# Minibinder variants against a transposase IS200-like domain-containing protein

This site on a transposase IS200-like domain-containing protein mixes aromatic and aliphatic side chains with lysines and arginines, so a binder must reconcile oily surface with nearby charge. All structures and binding effects described here were computed, not measured.

Target sequence: MVGDIYHICNRGIRKEKIFDRDSDYFRFVLNLYRLNNKGESLRMNQHRKFINSFPEQDKIVEILKWTLLPNHYHLLLYEKVDGGVLEFVKRLGNSFTKYINIKRETSGYLFQNSARIIQIKNNRHFLYIPFYIDLNLLDLIYSKDEHKKMNIKKSLNFFKNYKWSSFRDYFGDQTSPFSKIINKDLFYEFFDTNQEDYHEELCEFLKGEEYKTLKNELIKDKLVDVAG

Starting minibinder, 83 residues: MPEMLSIVFAVVLENFFDVLVQEFQIGDNRAILGVFQDDKYRVYLIQRNGDSYSVKLLSTTDDKKEWEKKIEEFDEKYVKSEQ

Structure prediction before any mutation:
Amino acid sequence: MVGDIYHICNRGIRKEKIFDRDSDYFRFVLNLYRLNNKGESLRMNQHRKFINSFPEQDKIVEILKWTLLPNHYHLLLYEKVDGGVLEFVKRLGNSFTKYINIKRETSGYLFQNSARIIQIKNNRHFLYIPFYIDLNLLDLIYSKDEHKKMNIKKSLNFFKNYKWSSFRDYFGDQTSPFSKIINKDLFYEFFDTNQEDYHEELCEFLKGEEYKTLKNELIKDKLVDVAG
Amino acid sequence: MPEMLSIVFAVVLENFFDVLVQEFQIGDNRAILGVFQDDKYRVYLIQRNGDSYSVKLLSTTDDKKEWEKKIEEFDEKYVKSEQ
């Protein structure tokens, strides 16, 4: 429904990579911006001198978080228009599958199933879902067996520098090239939090056992093969 | 590098919306952008000039393999030469 938020994820068929190189990740990020429109995007802005002069959009969703991994992705989306989340997710899947198939000279499905779409409660106690989206990045630097020995400082530094996640838009030390894609203010409003509190909650979450329990429950119940 | 990536992102949004294929090599102040548009494979140079940028067509071909080779050649000439 309009005003609700959803966790979206999908993964490659047979756990295969959906991103082979930086230009594939870039295309998906570009699609997050260009496909979020009721109509065609504004094409011409002849006065652009700087990267922050992106065309205005007539959005169908607000994007709160996104994380791209070699074989799967996660999104946190706010429904701005009726049916906007489902429409946006369909556009993303269809467009990216077409792009990859042309590039690889293949045909057929890129993704194992339709994207999983799960509604999220607007309560500070549900911050574990945004944390889960961010913490999928741990699989890039640790095996599942190594998560118990995670170095928090090393992990956060890696996340702040990972190009293919919105994590650095929330926690990074420099301007992200993709910052215009997300709506941070809406995120903080929806979860009744702020930048400082959110950072503290994430650090406490990483120190506890909650991440391990959450990941096991989500994998066991719904998306066992999402983490590559 | 994040700054140049933002310029490339803006260039693609503004000028190369809906191209079927795109490739790039990104350096500190220059990028090579390869696209397939209008049944042609093209390679562009994107260059930062202070608080602005320029986009220049470097080559056009009908052959995908020649295009891939040109991307590597121009990466060496314009991008890797910065490093």
């Amino acid at each position: 429904m309009v005003g609700d938020i959803y966790h979206i994820c999908n993964r490659g068929i047979r756990k295969e990579k959906i991103f082979d190189r930086d230009s594939d990740y870039f295309r998906f990020v570009l699609n997050l911006y260009r496909l979020n429109n009721k109509g065609e995007s504004l094409r011409m802005n002849q006065h652009r001198k700087f990267i922050n002069s992106f065309p205005e959009q007539d959005k169908i969703v607000e994007i709160l978080k996104w994380t791209l991994l070699p074989n799967h992705y996660h999104l946190l989306l706010y429904e701005k228009v009726d049916g906007g989340v489902l429409e946006f997710v369909k556009r993303l899947g269809n467009s990216f599958t077409k792009y990859i198939n042309i590039k690889r000279e293949t045909s057929g499905y890129l993704f194992q199933n339709s994207a999983r779409i799960i509604q999220i409660k607007n309560n500070r106690h549900f911050l574990y879902i945004p944390f889960y989206i961010d913490l999928n990045l741990l699989d890039l630097i640790y095996s599942k067996d190594e998560h118990k020995k995670m170095n928090i400082k090393k992990s956060l530094n890696f996340f702040k520098n990972y190009k293919w996640s919105s994590f650095r838009d929330y926690f990074g030390d420099q301007t992200s090239p993709f910052s215009k894609i997300i709506n941070k203010d809406l995120f903080y409003e929806f979860f009744d939090t702020n930048q400082e509190d959110y950072h503290e909650e994430l650090c406490e979450f990483l120190k506890g056992e909650e991440y391990k329990t959450l990941k096991n429950e989500l994998i066991k119940d719904k998306l066992v093969d999402v983490a590559g | 590098m994040p700054e140049m990536l933002s310029i490339v992102f803006a260039v693609v949004l503004e000028n190369f919306f809906d191209v079927l294929v795109q490739e790039f090599q990104i350096g500190d102040n220059r990028a090579i952008l390869g696209v397939f548009q209008d049944d042609k494979y093209r390679v562009y140079l994107i260059q930062r000039n202070g608080d602005s940028y320029s986009v220049k067509l470097l080559s056009t071909t009908d052959d995908k393999k020649e295009w891939e080779k040109k991307i590597e050649e121009f990466d060496e000439k314009y991008v890797k030469s910065e490093q």

Each design was compared with the parent sequence, the best one up to that point.

1. V21D replaced a valine on the binder's first strand that only grazed target Tyr99 and Ile102. The design was predicted to bind far better and became the parent sequence. Asp21 lay against target Lys103, while binder Phe17 gained a backbone hydrogen bond to target Arg27 and binder Gln22 reached target Phe26. No salt bridge appeared, so the benefit may have been indirect.

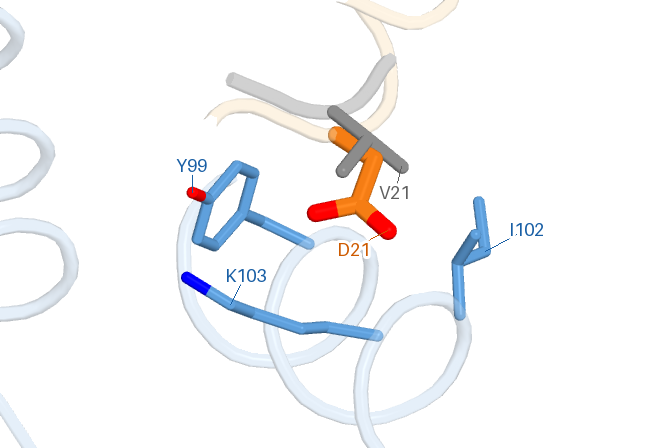
V21D beside target Tyr99, Ile102 and Lys103, with the old side chain gray, the new one orange and target residues blue. The close-ups each come from a single predicted structure, whose polar contacts are dashed; the text follows the consensus of the predictions, so the two can differ.

2. F9N changed a phenylalanine on the binder's first helix that nestled among target Phe26, Val29, Leu30, Phe54 and Phe178. Predicted binding was far worse. No reliable pose emerged; a small polar amide probably could not fill this hydrophobic pocket.

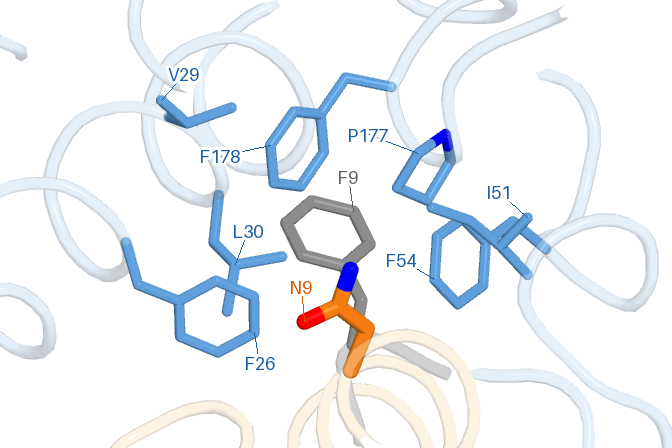
F9N among target Phe26, Val29, Leu30, Phe54 and Phe178.

3. L13E+Q22M altered a leucine touching target Leu30, Tyr33, Phe54 and Pro55, and a glutamine that touched target Phe26 and Tyr99 and hydrogen-bonded to Arg27. Predicted binding was about the same, and neither mutation was kept. The binder shifted, with Glu13 forming a salt bridge to target Lys180 and Met22 still against target Phe26. New contacts may have offset the lost ones.

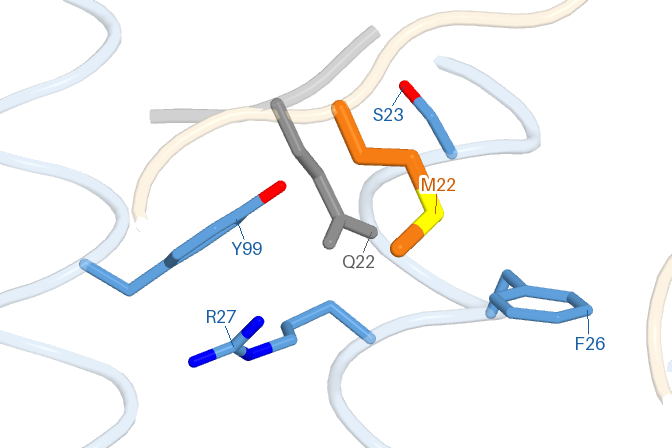
Q22M with target Ser23, Phe26, Arg27 and Tyr99.

4. F9V+E23T replaced the pocket-filling phenylalanine and a glutamate that formed salt bridges with target Arg21 and Lys103 and a hydrogen bond with Ser23. This was a far poorer predicted binder. It could not be placed with confidence, and either lost bulk or lost charge could have been responsible.

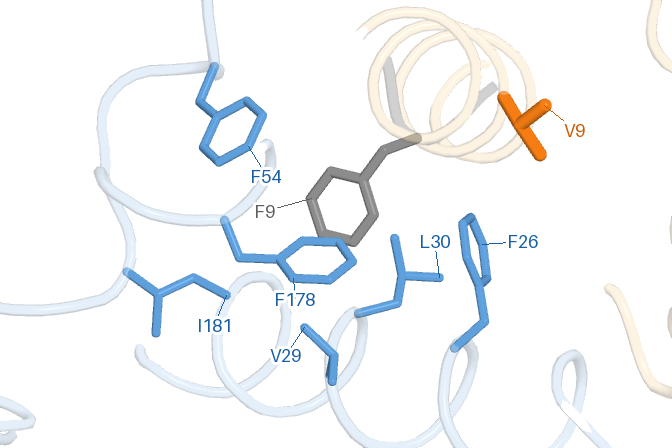
F9V laid onto the parent sequence's pose, among target Phe26, Val29, Leu30, Phe54, Phe178 and Ile181.

5. D18Q+Y53Q changed a loop aspartate paired with target Arg34 and a strand tyrosine that brushed target Arg48 and Ile51. The design was predicted to bind far worse. Its pose was uncertain; losing the salt bridge was a plausible cause, but neither mutation was tested alone.

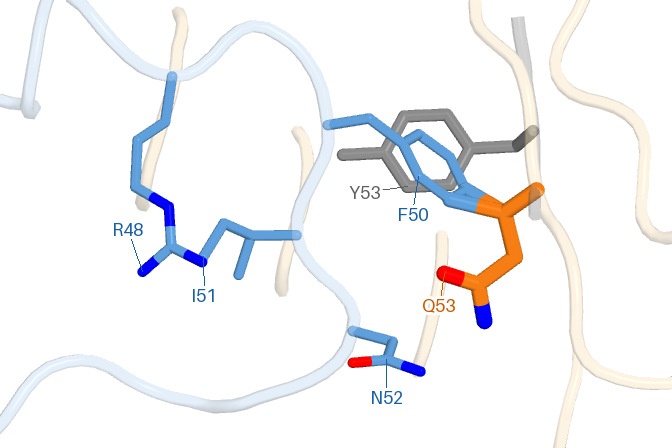
Y53Q near target Arg48, Phe50, Ile51 and Asn52.

6. F17P+D21V replaced a loop phenylalanine resting on target Arg34 and returned the aspartate beside target Lys103 to valine. The result was a better predicted binder, and both mutations were carried forward. Pro17 kept the backbone hydrogen bonds to target Arg27 and Arg34, Val21 touched target Lys103, and binder Glu3 gained a salt bridge to target Arg168. Proline may have stiffened the loop, though its effect was not isolated. The contacts did not explain why Asp21 had become dispensable.

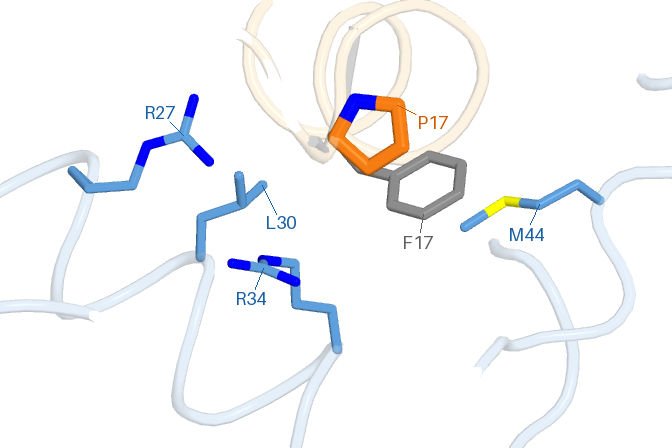
F17P with target Arg27, Leu30, Arg34 and Met44.

7. L5R exchanged a first-helix leucine lying against target Phe26, Pro177 and Phe178. Predicted binding became far worse. Arg5 lost the Phe26 contact and approached target Lys163, suggesting both poorer hydrophobic contact and charge repulsion.

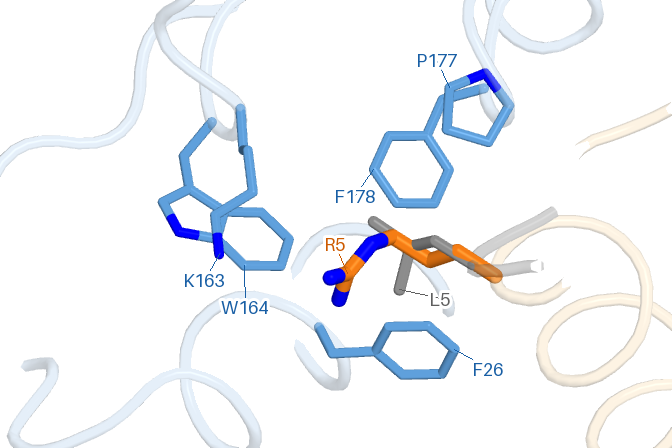
L5R with target Phe26, Lys163, Trp164, Pro177 and Phe178.

8. L5R+V21Q changed the same leucine along with the valine touching target Lys103. This too was a far poorer predicted binder. Arg5 sat near target Lys163 and Arg168, Gln21 met target Ile102, and binder Gln22 lost backbone hydrogen bonds to target Tyr99 and Lys103. Given design 7, the arginine probably sufficed for the decline.

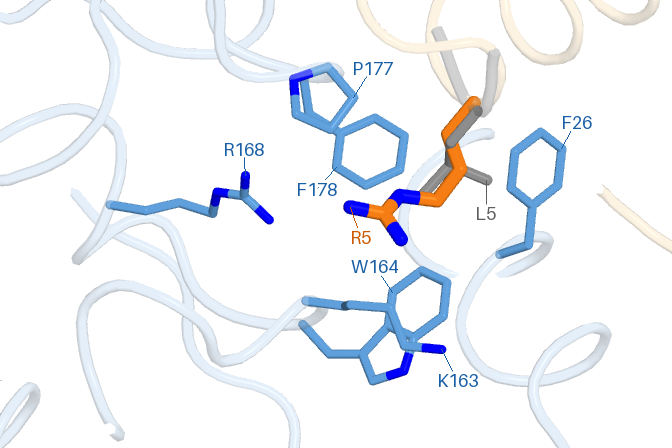
L5R with target Phe26, Lys163, Arg168 and Pro177.

9. A10E replaced a helix alanine in contact with target Phe54. The design was predicted to bind far worse. Glu10 touched target Phe50 instead, and binder Ile7 lost target Ile51. A longer, charged side chain probably fitted poorly in this nonpolar space.

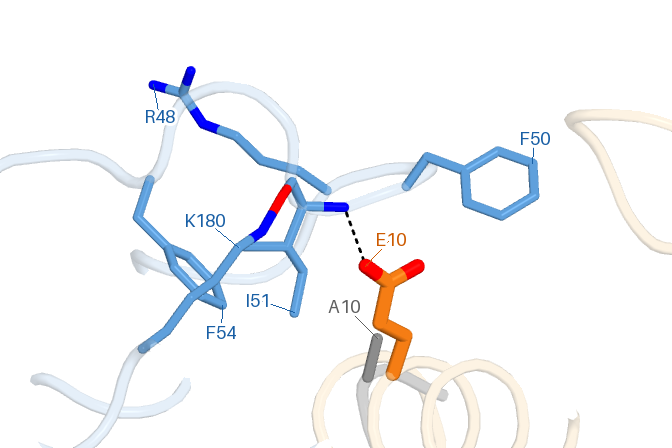
A10E near target Arg48, Phe50, Ile51, Phe54 and Lys180.

10. E14Q neutralized a helix glutamate lying against target Arg48. Predicted to bind better, this became the parent sequence. Gln14 hydrogen-bonded to the backbone of target Lys49, Phe50 and Ser53, and through its own backbone to Arg48. Binder Tyr53 also gained a main-chain bond with target Lys49. Unlike a carboxylate, an amide can donate hydrogen bonds, which likely suited this target loop.

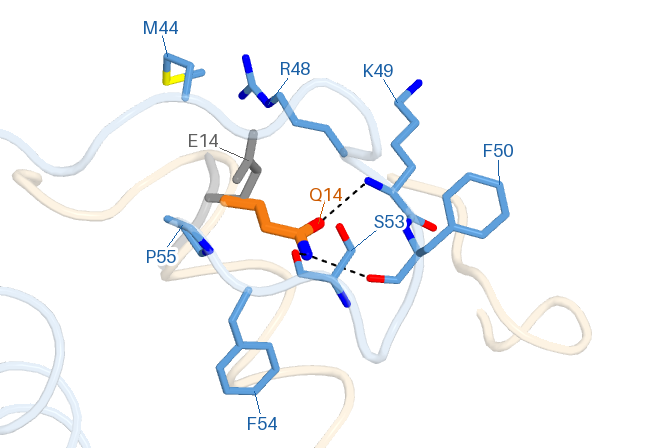
E14Q with target Arg48, Lys49, Phe50 and Ser53.

11. S6L+V8D changed a helix serine touching target Pro177 and a valine touching target Phe26. The pair gave a far poorer predicted binder. No dependable pose was found; crowding by leucine or a carboxylate against the aromatic ring could each have contributed.

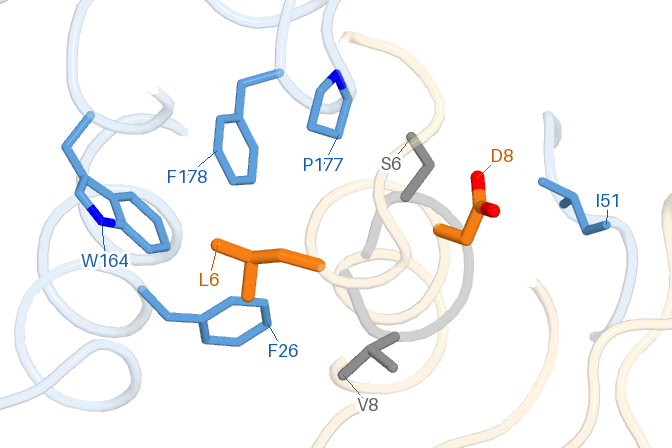
S6L+V8D laid onto the parent sequence's pose, near target Phe26, Ile51, Trp164, Pro177 and Phe178.

12. S6V altered only the serine beside target Pro177. Predicted binding was worse. Val6 kept that contact, so the interface offered no clear explanation, although β-branched residues generally suit helices poorly.

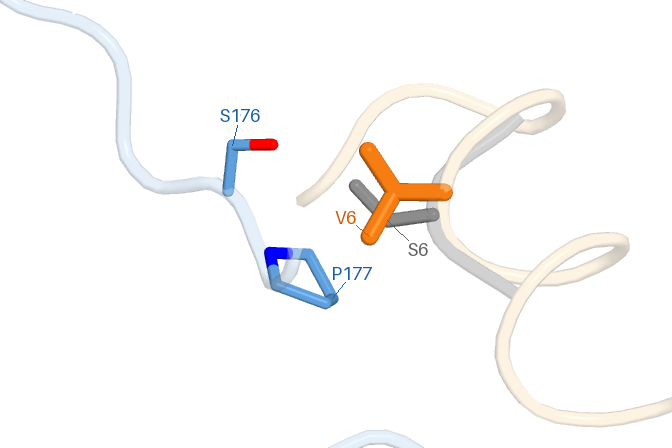
S6V beside target Ser176 and Pro177.

13. D51L+Y53N replaced residues that made main-chain hydrogen bonds with target Ile51 and Lys49, respectively. The design was predicted to bind far worse. Neither new residue held a steady contact, and binder Gln14 lost its bond to target Phe50, suggesting that the hold on this loop had loosened.

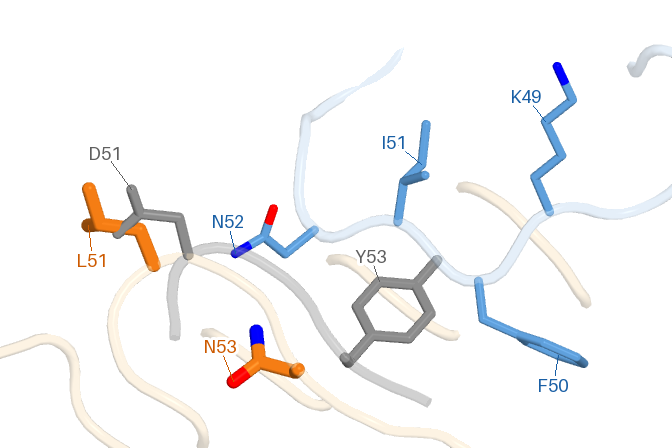
D51L+Y53N with target Lys49, Phe50, Ile51 and Asn52.

14. L5F enlarged the leucine that now touched target Phe26, Lys163, Pro177 and Phe178. It made a poorer predicted binder. Phe5 reached target Trp164 but gave up Pro177 and Phe178, so shape seemed to matter as well as hydrophobicity.

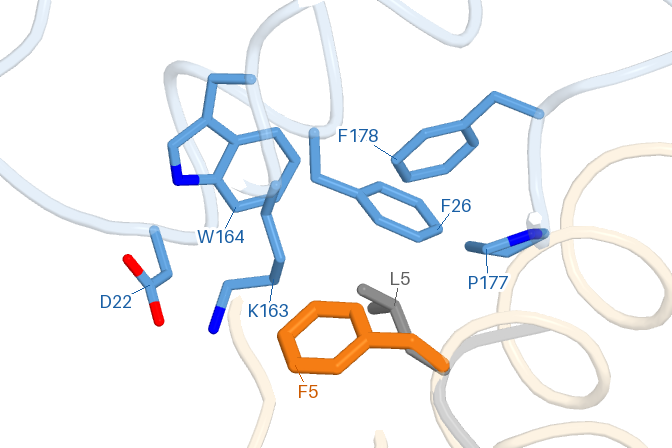
L5F among target Phe26, Lys163, Trp164, Pro177 and Phe178.

15. E23T+D51M changed the glutamate bridging target Arg21 and Lys103 and the aspartate whose backbone bonded to target Ile51. Predicted binding was far worse. Met51 preserved the backbone bond, whereas Thr23 merely skimmed target Ser23. The lost salt bridges were the likelier cause, though the mutations were not separated.

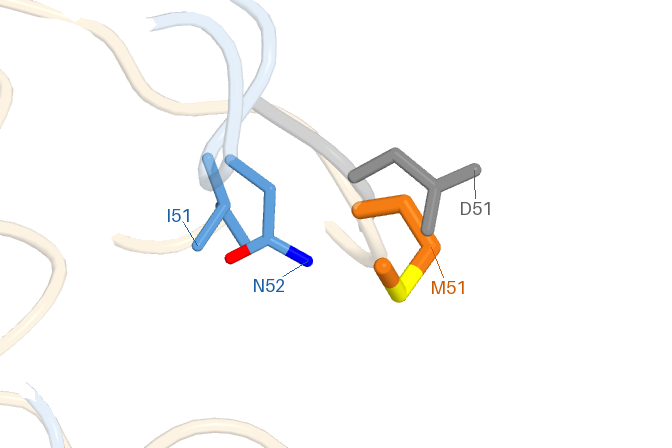
D51M beside target Ile51 and Asn52.

16. F16Y added a hydroxyl to a loop phenylalanine with no lasting target contact. Predicted binding was essentially unchanged, and the parent sequence stayed. Tyr16 also made no stable contact, which probably explained the indifference.

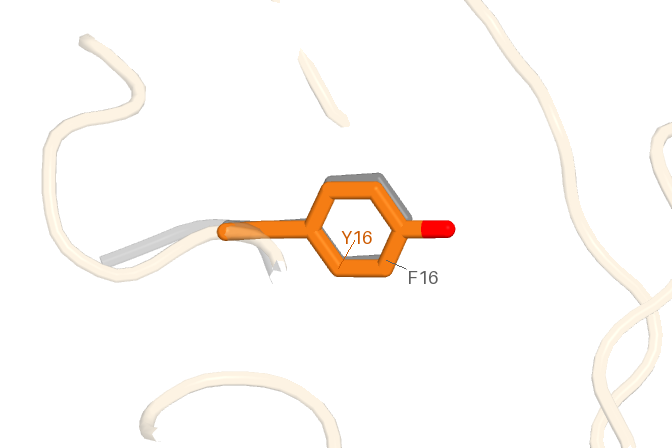
F16Y, with no target residue close enough to draw.

17. L13E, this time alone, replaced the leucine against target Leu30, Tyr33, Phe54 and Pro55. The design was a far poorer predicted binder. Glu13 kept Tyr33 and paired with target Arg48, but binder Phe9 and Val12 lost target Val29 and Leu30, respectively. The salt bridge apparently did not repay the lost hydrophobic contact. Design 3 may have tolerated this mutation because of its shifted pose, Q22M or its different parent sequence.

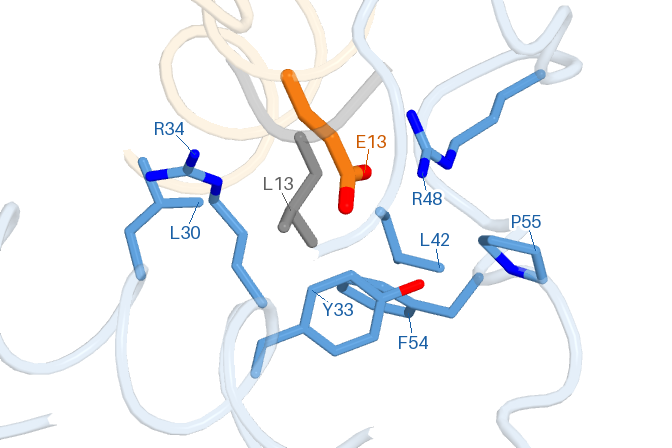
L13E with target Leu30, Tyr33, Arg48, Phe54 and Pro55.

Design 10 was the best overall. It differed from the start by E14Q+F17P, had a confidently modelled interface, and was predicted to bind far better than the start.

Final sequence: MPEMLSIVFAVVLQNFPDVLVQEFQIGDNRAILGVFQDDKYRVYLIQRNGDSYSVKLLSTTDDKKEWEKKIEEFDEKYVKSEQ

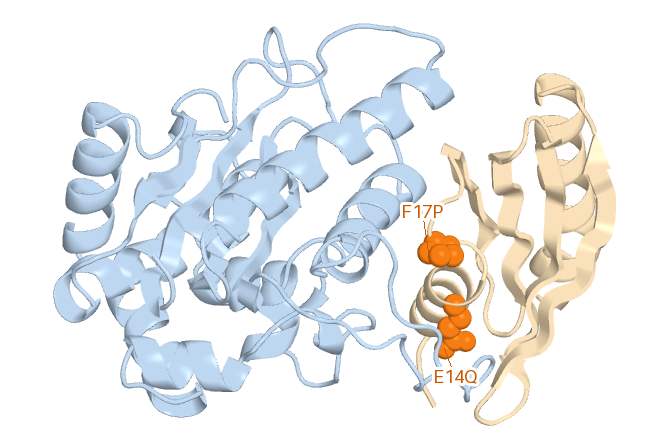
The final complex, with the target pale blue, the binder pale orange and the side chains changed by E14Q+F17P as orange spheres.

The predictions favored a nonpolar helix face over target Phe26, Leu30, Phe54 and Phe178, with binder Phe9 at its center, leucines at positions 5 and 13, and small residues at 6 and 10. Around it, they favored an amide at binder position 14 for the target's loop backbone, and Pro17 together with Val21. Paired mutations suggested keeping binder Asp18 and Glu23 opposite the target's basic residues, and binder Asp51 and Tyr53 along its loop. The predictions generally disfavored charge on the nonpolar face, especially arginine near target Lys163, as well as a smaller residue at binder position 9 or an aromatic ring at position 5.